Fitting an antibody to the polar face of a HicA toxin

A surface rich in charges and amides is hard to bind, because water already satisfies it. Any polar group an antibody buries needs a new partner, and nonpolar surface comes only in scraps. That was the problem on this bacterial addiction module toxin of the HicA family, where the site spanned a helix, a loop and neighboring strands.

The target sequence: MKFRQVIEILNEYNITFLRNGKGSHKIYEGTHSGRTWMVVLSYDQLGDDAPKGTLDSIKRQSGIPKRRFRQ

The starting antibody Fv: VH: QVQLVESGPEMRKPGESLKISCKTSGYSFSFSQIAWVRQLPGKGLQWMGIISPRGINKRYHPSVQGHVTMSTDSSLTTAYLQWSSLKASDTGIYYCARTDVLSEYGPWPPSWGQGTLVTVSS VL: DIQLTQSPDSLAVSLGERATINCKSSQSLSFKDSDDNGLAWYQHKSGQPPKLLFFWASKRYSGVSDRFSGSGSGTDFTLTIDNLQAEDVALYYCQHRSSGLINFGQGTKLEIK

Predicted structure:
């Protein structure tokens, strides 16, 4: 899954770019399902593949149903 | 480039319904959220809410919660703001604004519609 | 909620002089892991949409004149307009965004003296 697709999914759940963090970290934040979620992304280009471990972390941080990432 | 074109001025009586639109172009609709901001007579800018591109996730300012409805149509790349029952106090200018989730500008909308004047009077 | 209070509510400044607009937040807008502050400035002229001037307190949006500057950190922020021109007459707003909430300051009206 490309980081472009990850960001589109995050945006559907109101999790959008908030700010830069340390190094190359990008902090995404938003509210859905009655809770505020924070997702830390690190990528060079939107066309890069998100590694499996990175996707697993994003699923946990975002509170988004895992099935949404299988599309 | 990026454009947000709002529907034209509206005149209504209290209790009437209204739906205004914000047609977007020049970017991927799925990479943005649309905010609605109003200016009431003699007041400053007031954020009303924000909506995701597919319209599934929305957040309203408490002062307008239950009074307005935001929606989107992704196939038309359009956001909507709707009242089921207008009040005279809804008279004002309504802006749509776009946040770009990929932009270095962060959450700050650089792109705005031209504004829709809504006049509600007997 | 984070509240933004601008001062003054209005000011009149002579052409060619400096205008200073302040914005105070009820909570710090600083981030521990960066030098950025979560504040933006907008210019709103009658009959036009709001125009982004600065983001992250001090970063200039494309096309904004270098007569404008944004500064400050934590809870205290300043917009400065040097060599004031007639086209600078407008309402000016600070804005923050956190956790999906957006608040504007009450605005500052800038006029020519």
């Amino acid at each position: 899954m490309k980081f472009r697709q990850v960001i589109e999914i995050l945006n559907e759940y109101n999790i959008t770019f908030l700010r830069n963090g340390k190094g190359s970290h990008k902090i995404y934040e938003g509210t859905h399902s009655g809770r505020t979620w924070m997702v830390v992304l690190s990528y060079d280009q939107l066309g890069d593949d998100a590694p499996k471990g990175t996707l697993d972390s994003i699923k946990r941080q975002s509170g988004i149903p895992k099935r949404r990432f299988r599309q | 480039q990026v454009q947000l074109v709002e529907s034209g001025p509206e005149m209504r009586k209290p209790g009437e319904s209204l739906k205004i639109s914000c047609k977007t172009s020049g970017y991927s609709f799925s990479f943005s959220q649309i905010a609605w901001v109003r200016q009431l007579p003699g007041k400053g800018l007031q954020w009303m809410g924000i909506i995701s591109p597919r319209g599934i996730n929305k957040r309203y300012h408490p002062s307008v919660q239950g009074h307005v409805t935001m929606s989107t149509d992704s196939s038309l790349t359009t956001a909507y703001l709707q009242w089921s029952s207008l009040k005279a106090s809804d008279t004002g200018i309504y802006y749509c604004a776009r946040t770009d989730v990929l932009s270095e500008y962060g959450p700050w909308p650089p792109s705005w519609g031209q504004g829709t004047l809504v006049t509600v009077s007997s | 909620d984070i509240q933004l209070t601008q001062s003054p509510d209005s000011l009149a400044v002579s052409l060619g002089e400096r205008a200073t607009i302040n914005c105070k937040s009820s909570q710090s807008l600083s981030f521990k892991d960066s030098d950025d502050n979560g504040l933006a400035w907008y210019q709103h002229k009658s009959g036009q949409p709001p125009k982004l001037l600065f983001f992250w307190a001090s970063k200039r949006y494309s096309g904004v004149s270098d007569r404008f500057s944004g500064s400050g950190s934590g809870t205290d922020f300043t917009l400065t307009i040097d060599n004031l021109q007639a086209e600078d007459v407008a309402l000016y707003y600070c804005q923050h965004r956190s956790s999906g909430l957006i608040n504007f300051g009450q605005g500052t009206k800038l006029e020519i003296k």

Every structure and binding outcome here was computed, not measured. Residues are numbered sequentially along each chain. Each variant was built on and compared with the working design, the best one up to that point.

The first variant was heavy-chain S52->W + light-chain F31->K. The serine had rested against target E12, the phenylalanine against target R19. Predicted affinity decreased sharply, and no reliable binding arrangement emerged. Tryptophan may have been too bulky, or lysine repelled by R19.

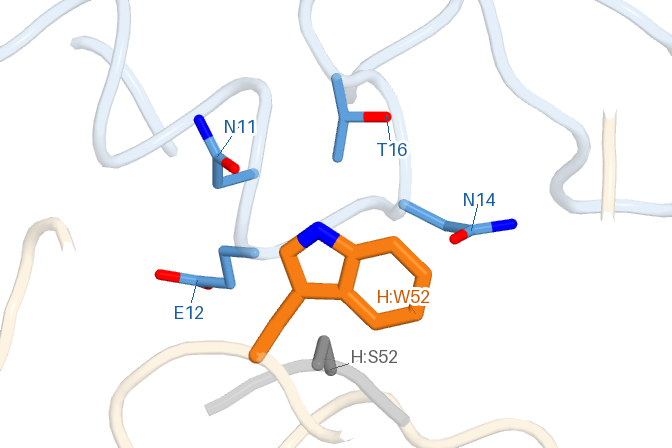
Heavy-chain S52->W with target N11, E12, N14 and T16, showing the old side chain in gray, the new in orange and target residues in blue. In every panel, a dashed line is a polar contact in that particular model; the description keeps to bonds found in a majority of the models.

Next came heavy-chain V101->K + light-chain D33->I + light-chain S98->T. The valine had packed against target I7, N11 and T16, the aspartate had formed a salt bridge with target R19, and the serine had grazed target E29. A large decrease in predicted affinity followed, again without a trustworthy complex. Burying a charge or losing the salt bridge could each have been responsible.

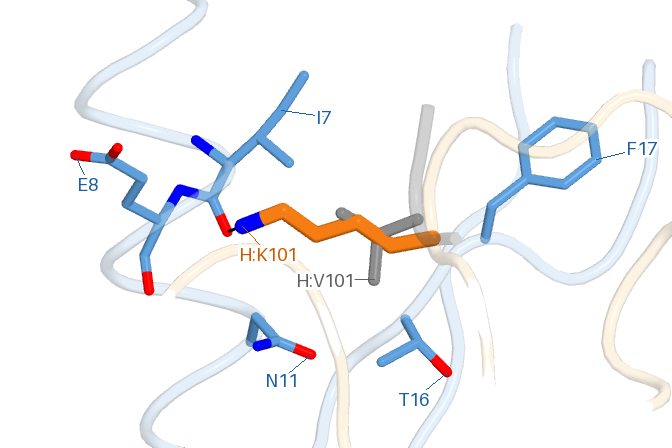
Heavy-chain V101->K with target I7, E8, N11, T16 and F17.

Heavy-chain N57->V replaced an asparagine that hydrogen-bonded to the target's E12 backbone and lay against Y13 and N14. Predicted affinity increased greatly, and the edit was kept. Valine still met Y13 and N14 and also reached target H32, while heavy-chain I56 settled against Y13 and heavy-chain Q33 gained hydrogen bonds to target N11. A compact nonpolar group apparently suited these aromatic neighbors better than an amide.

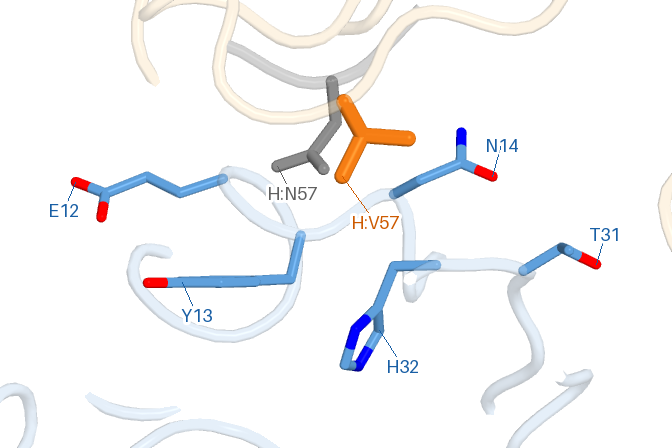
Heavy-chain N57->V with target E12, Y13, N14, T31 and H32.

Heavy-chain I56->F + light-chain F31->Y changed residues lying against target Y13 and R19, respectively. Predicted affinity decreased. Both new rings retained those partners, and the phenylalanine added target E12, but light-chain W56 lost touch with target L18. Neither edit could be blamed individually.

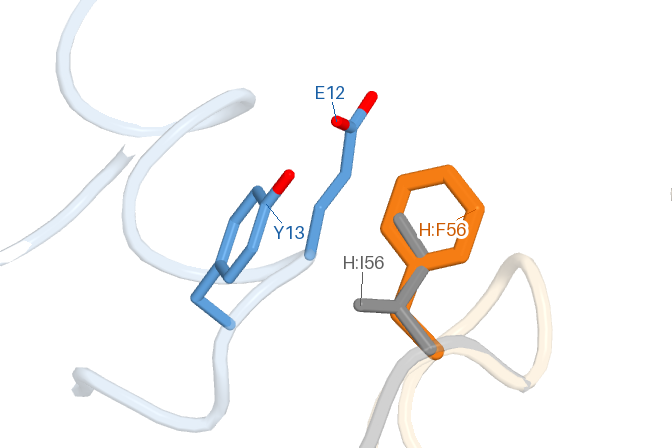
Heavy-chain I56->F with target E12 and Y13.

Heavy-chain V57->H put a polar ring where valine met target Y13, N14 and H32. The result was a decrease in predicted affinity. Histidine gained E12 and a backbone hydrogen bond to N14 but lost H32, and the contacts that heavy-chain Q33 and I56 had gained with valine disappeared. The larger ring probably unsettled its neighbors.

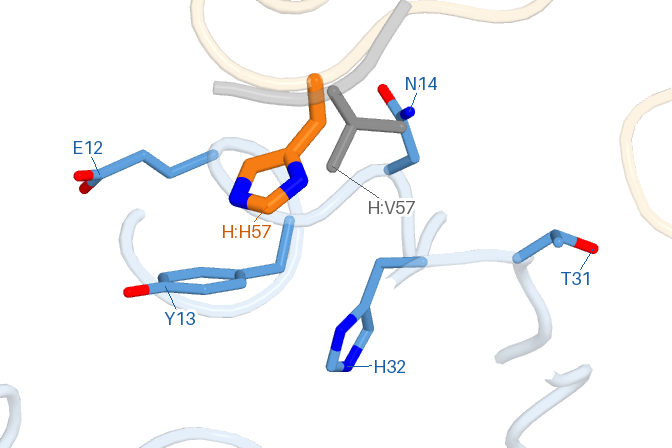
Heavy-chain V57->H with target E12, Y13, N14, T31 and H32.

In heavy-chain S28->R + R54->K, the serine had no lasting target contact, while the arginine paired with target E12 near the like-charged target R68. Predicted affinity increased, and both edits joined the working design. Lysine preserved the salt bridge, still near R68, and the new arginine only brushed target R4 and E8. Added positive charge near the helix's glutamates may have helped, though the contacts did not settle it.

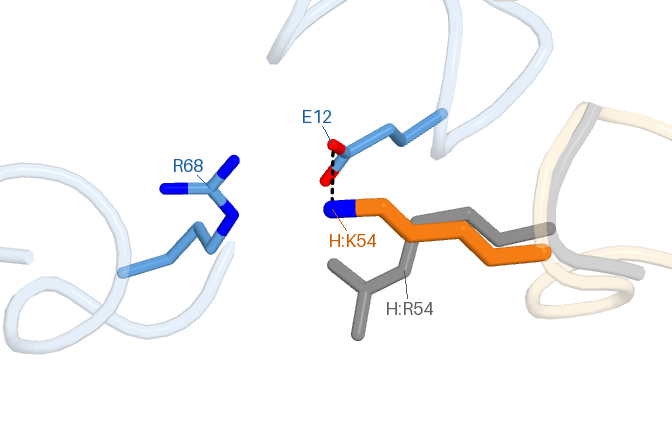
Heavy-chain R54->K with target E12 and R68.

Heavy-chain E104->Q neutralized a residue with no persistent hold on the target. Predicted affinity decreased. Glutamine made no lasting contact either, and light-chain W56 gained one with target R19, leaving the loss unexplained.

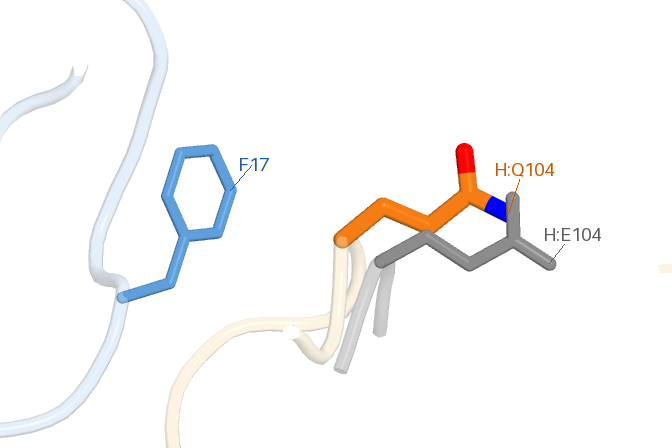
Heavy-chain E104->Q with target F17.

The next variant combined heavy-chain F31->S + heavy-chain S52->T + light-chain F31->L. The heavy-chain phenylalanine had covered target R4 and E8, and the light-chain one target L18 and R19. The serine had touched target E12 and hydrogen-bonded to the backbone of N11 and N14. An increase in predicted affinity carried all three edits forward. Threonine bonded to the E12 backbone and packed against E12 and N14, the new serine retained E8, and leucine scarcely reached L18. Heavy-chain L102 picked up target R4 and L46, perhaps using room vacated by the heavy-chain ring.

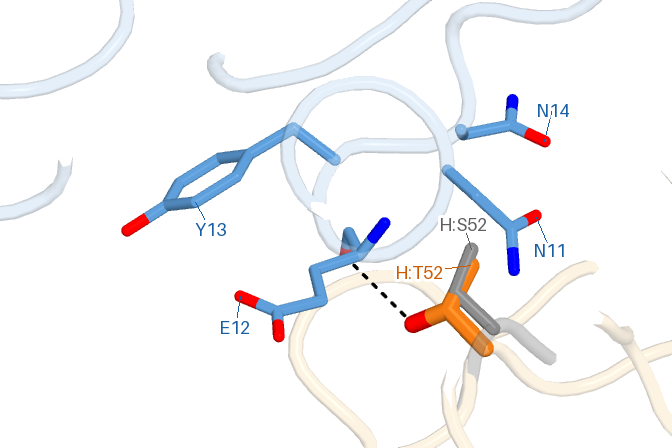
Heavy-chain S52->T with target N11, E12, Y13 and N14.

Heavy-chain V57->P + L102->R altered the valine against target Y13, N14 and H32 and the leucine against target R4, I7 and L46. Predicted affinity decreased steeply, with no dependable complex to inspect. Proline might have distorted its loop, while arginine would have brought positive charge to a greasy patch beside R4.

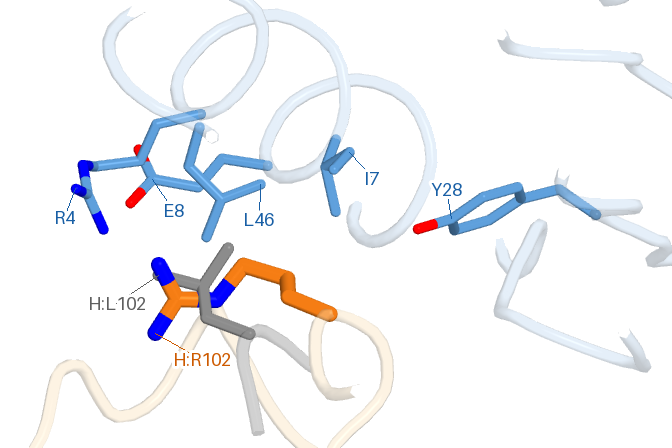
Heavy-chain L102->R with target R4, I7, E8, Y28 and L46.

Heavy-chain R28->S + T52->S restored two starting residues. The arginine by now formed a salt bridge with target E8, and the threonine met target E12 and N14. The decrease in predicted affinity was large. Serine 28 hardly reached E8, serine 52 kept its hydrogen bond but lost N14, and heavy-chain S31 slipped off E8. The grip on the helix seemed to loosen at both sites.

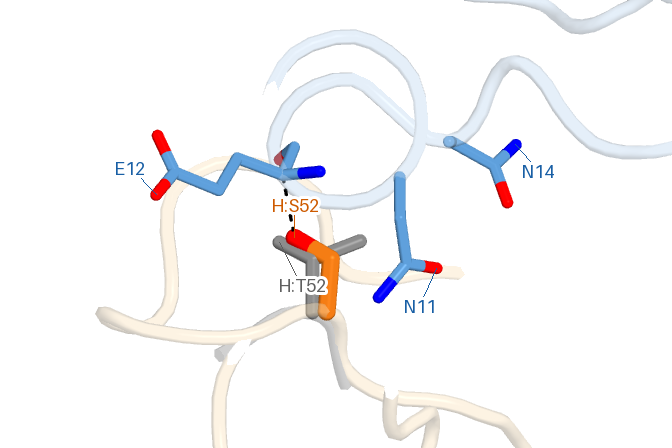
Heavy-chain T52->S with target N11, E12 and N14.

Heavy-chain R28->Q + V57->I changed the arginine paired with target E8 and the valine beside target Y13, N14 and H32. Predicted affinity decreased substantially. Isoleucine kept all of valine's partners, but glutamine only skimmed E8, which heavy-chain S31 also lost. The missing salt bridge was the likelier cause, although crowding by isoleucine remained possible.

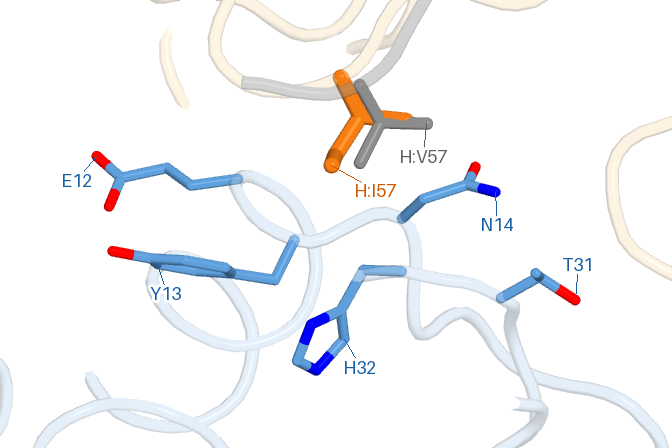
Heavy-chain V57->I with target E12, Y13, N14, T31 and H32.

With heavy-chain Q33->L + I56->V, the old residues were a glutamine hydrogen-bonded to target N11 and N14 and an isoleucine against target E12 and Y13. Predicted affinity showed a large decrease. Valine retained both partners and added a backbone hydrogen bond to E12, whereas leucine merely leaned on target N11 and T16. Leaving the asparagines without their polar partner was plausibly the greater cost.

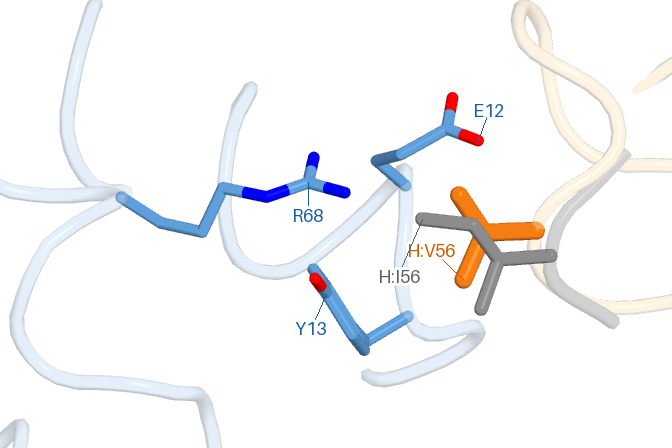
Heavy-chain I56->V with target E12, Y13 and R68.

Heavy-chain T52->S was then tried alone, removing a methyl group from the residue against target E12 and N14. Predicted affinity decreased. Serine held the E12 backbone but lost N14, heavy-chain Q33 lost its bond to target N11, and heavy-chain S30 switched its hydrogen bond from target E8 to E12. The methyl probably helped seat this network. The loss was milder than when heavy-chain R28->S accompanied it, suggesting that the arginine mattered too.

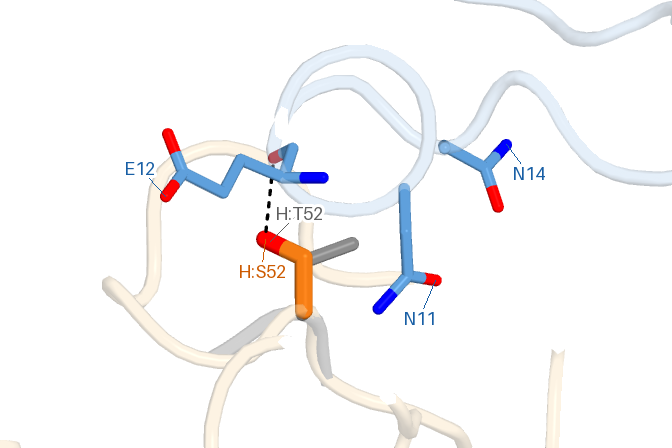
Heavy-chain T52->S with target N11, E12 and N14.

Heavy-chain P53->T replaced a proline that sat against target N11. Predicted affinity decreased. Threonine made only glancing contact with N11 and E12, and heavy-chain S31 lost target E8. Proline's rigid ring may have held the loop close to the helix.

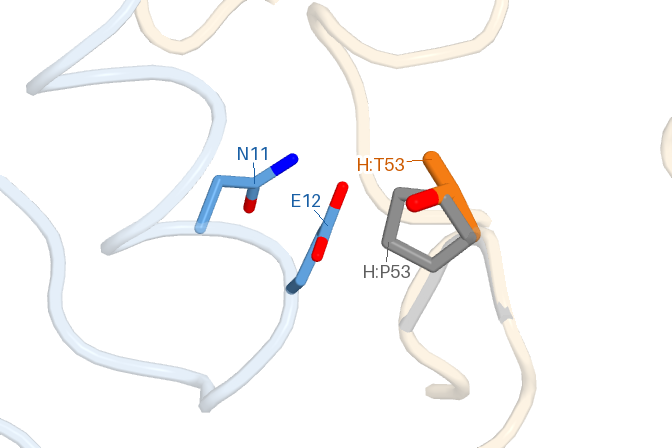
Heavy-chain P53->T with target N11 and E12.

Heavy-chain L102->M + light-chain K32->Y exchanged the leucine on target R4, I7 and L46 and a lysine lying against the like-charged target R19. The pair brought a decrease in predicted affinity. Methionine kept leucine's partners and added target E8, and tyrosine stayed on R19. However, light-chain D33 lost its salt bridge to R19 and heavy-chain S31 lost E8, which may have outweighed any relief from repulsion.

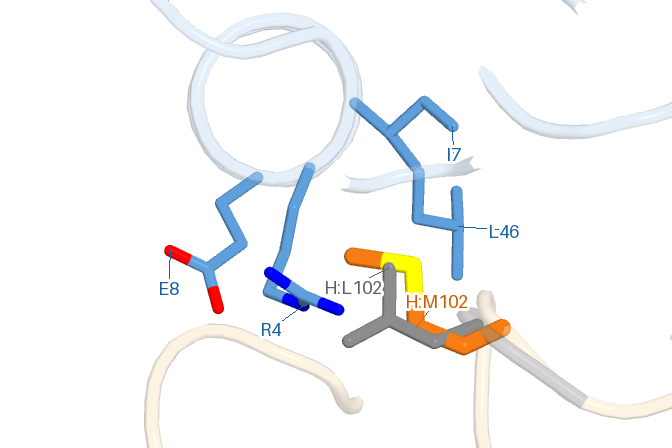
Heavy-chain L102->M with target R4, I7, E8 and L46.

Heavy-chain P53->N + I56->A changed the proline on target N11 and the isoleucine on target E12 and Y13. Predicted affinity decreased greatly. Both replacements made only faint contact, alanine no longer reached Y13, and heavy-chain S31 again lost target E8. The loop had probably given up both rigidity and nonpolar cover.

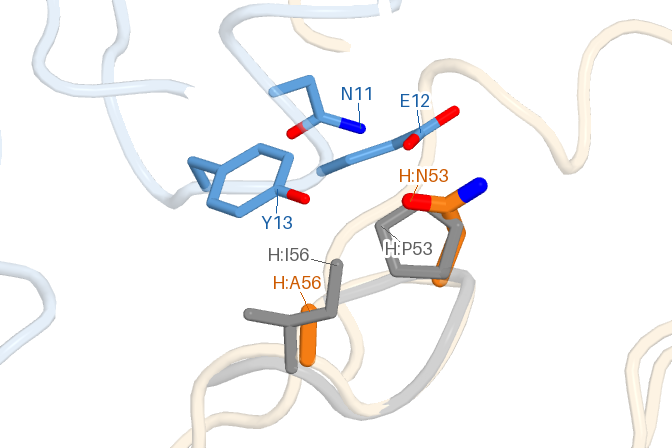
Heavy-chain P53->N + I56->A with target N11, E12 and Y13.

The best design overall carried heavy-chain S28->R + F31->S + S52->T + R54->K + N57->V and light-chain F31->L. Its modelled interface was confident, and its predicted affinity was greatly increased over the start.

Its sequence: VH: QVQLVESGPEMRKPGESLKISCKTSGYRFSSSQIAWVRQLPGKGLQWMGIITPKGIVKRYHPSVQGHVTMSTDSSLTTAYLQWSSLKASDTGIYYCARTDVLSEYGPWPPSWGQGTLVTVSS VL: DIQLTQSPDSLAVSLGERATINCKSSQSLSLKDSDDNGLAWYQHKSGQPPKLLFFWASKRYSGVSDRFSGSGSGTDFTLTIDNLQAEDVALYYCQHRSSGLINFGQGTKLEIK

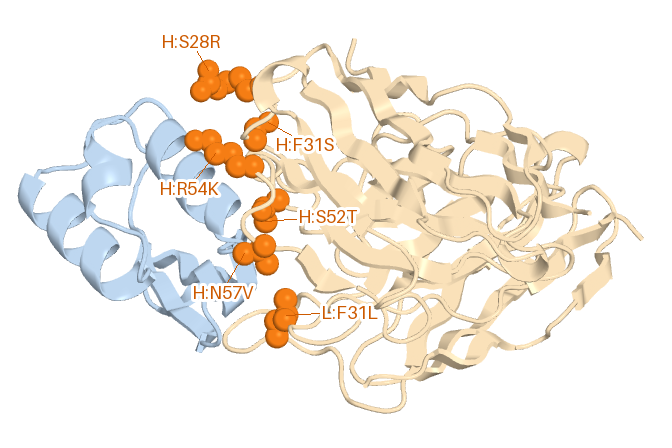
The whole final complex, with the target in pale blue, the binder in pale orange and side chains that differ from the start as orange spheres.

For this target, the predictions favored a heavy chain fitted closely along the helix and adjoining loop. That meant positive side chains at heavy-chain 28 and 54 for target E8 and E12, and a hydrogen-bonding glutamine at 33 for target N11 and N14. Single edits gave the clearest support to threonine at heavy-chain 52, proline at 53 and valine at 57. Combined edits were consistent with aliphatic residues at heavy-chain 56 against target Y13, at 101 against N11 and at 102 against I7 and L46, and with light-chain D33 paired to target R19.

The predictions disfavored polar residues at heavy-chain 57 and neutralizing heavy-chain E104. Less certainly, they argued against great bulk at heavy-chain 52, positive charge at 101 or 102, and giving up the salt bridges to target E8 and R19.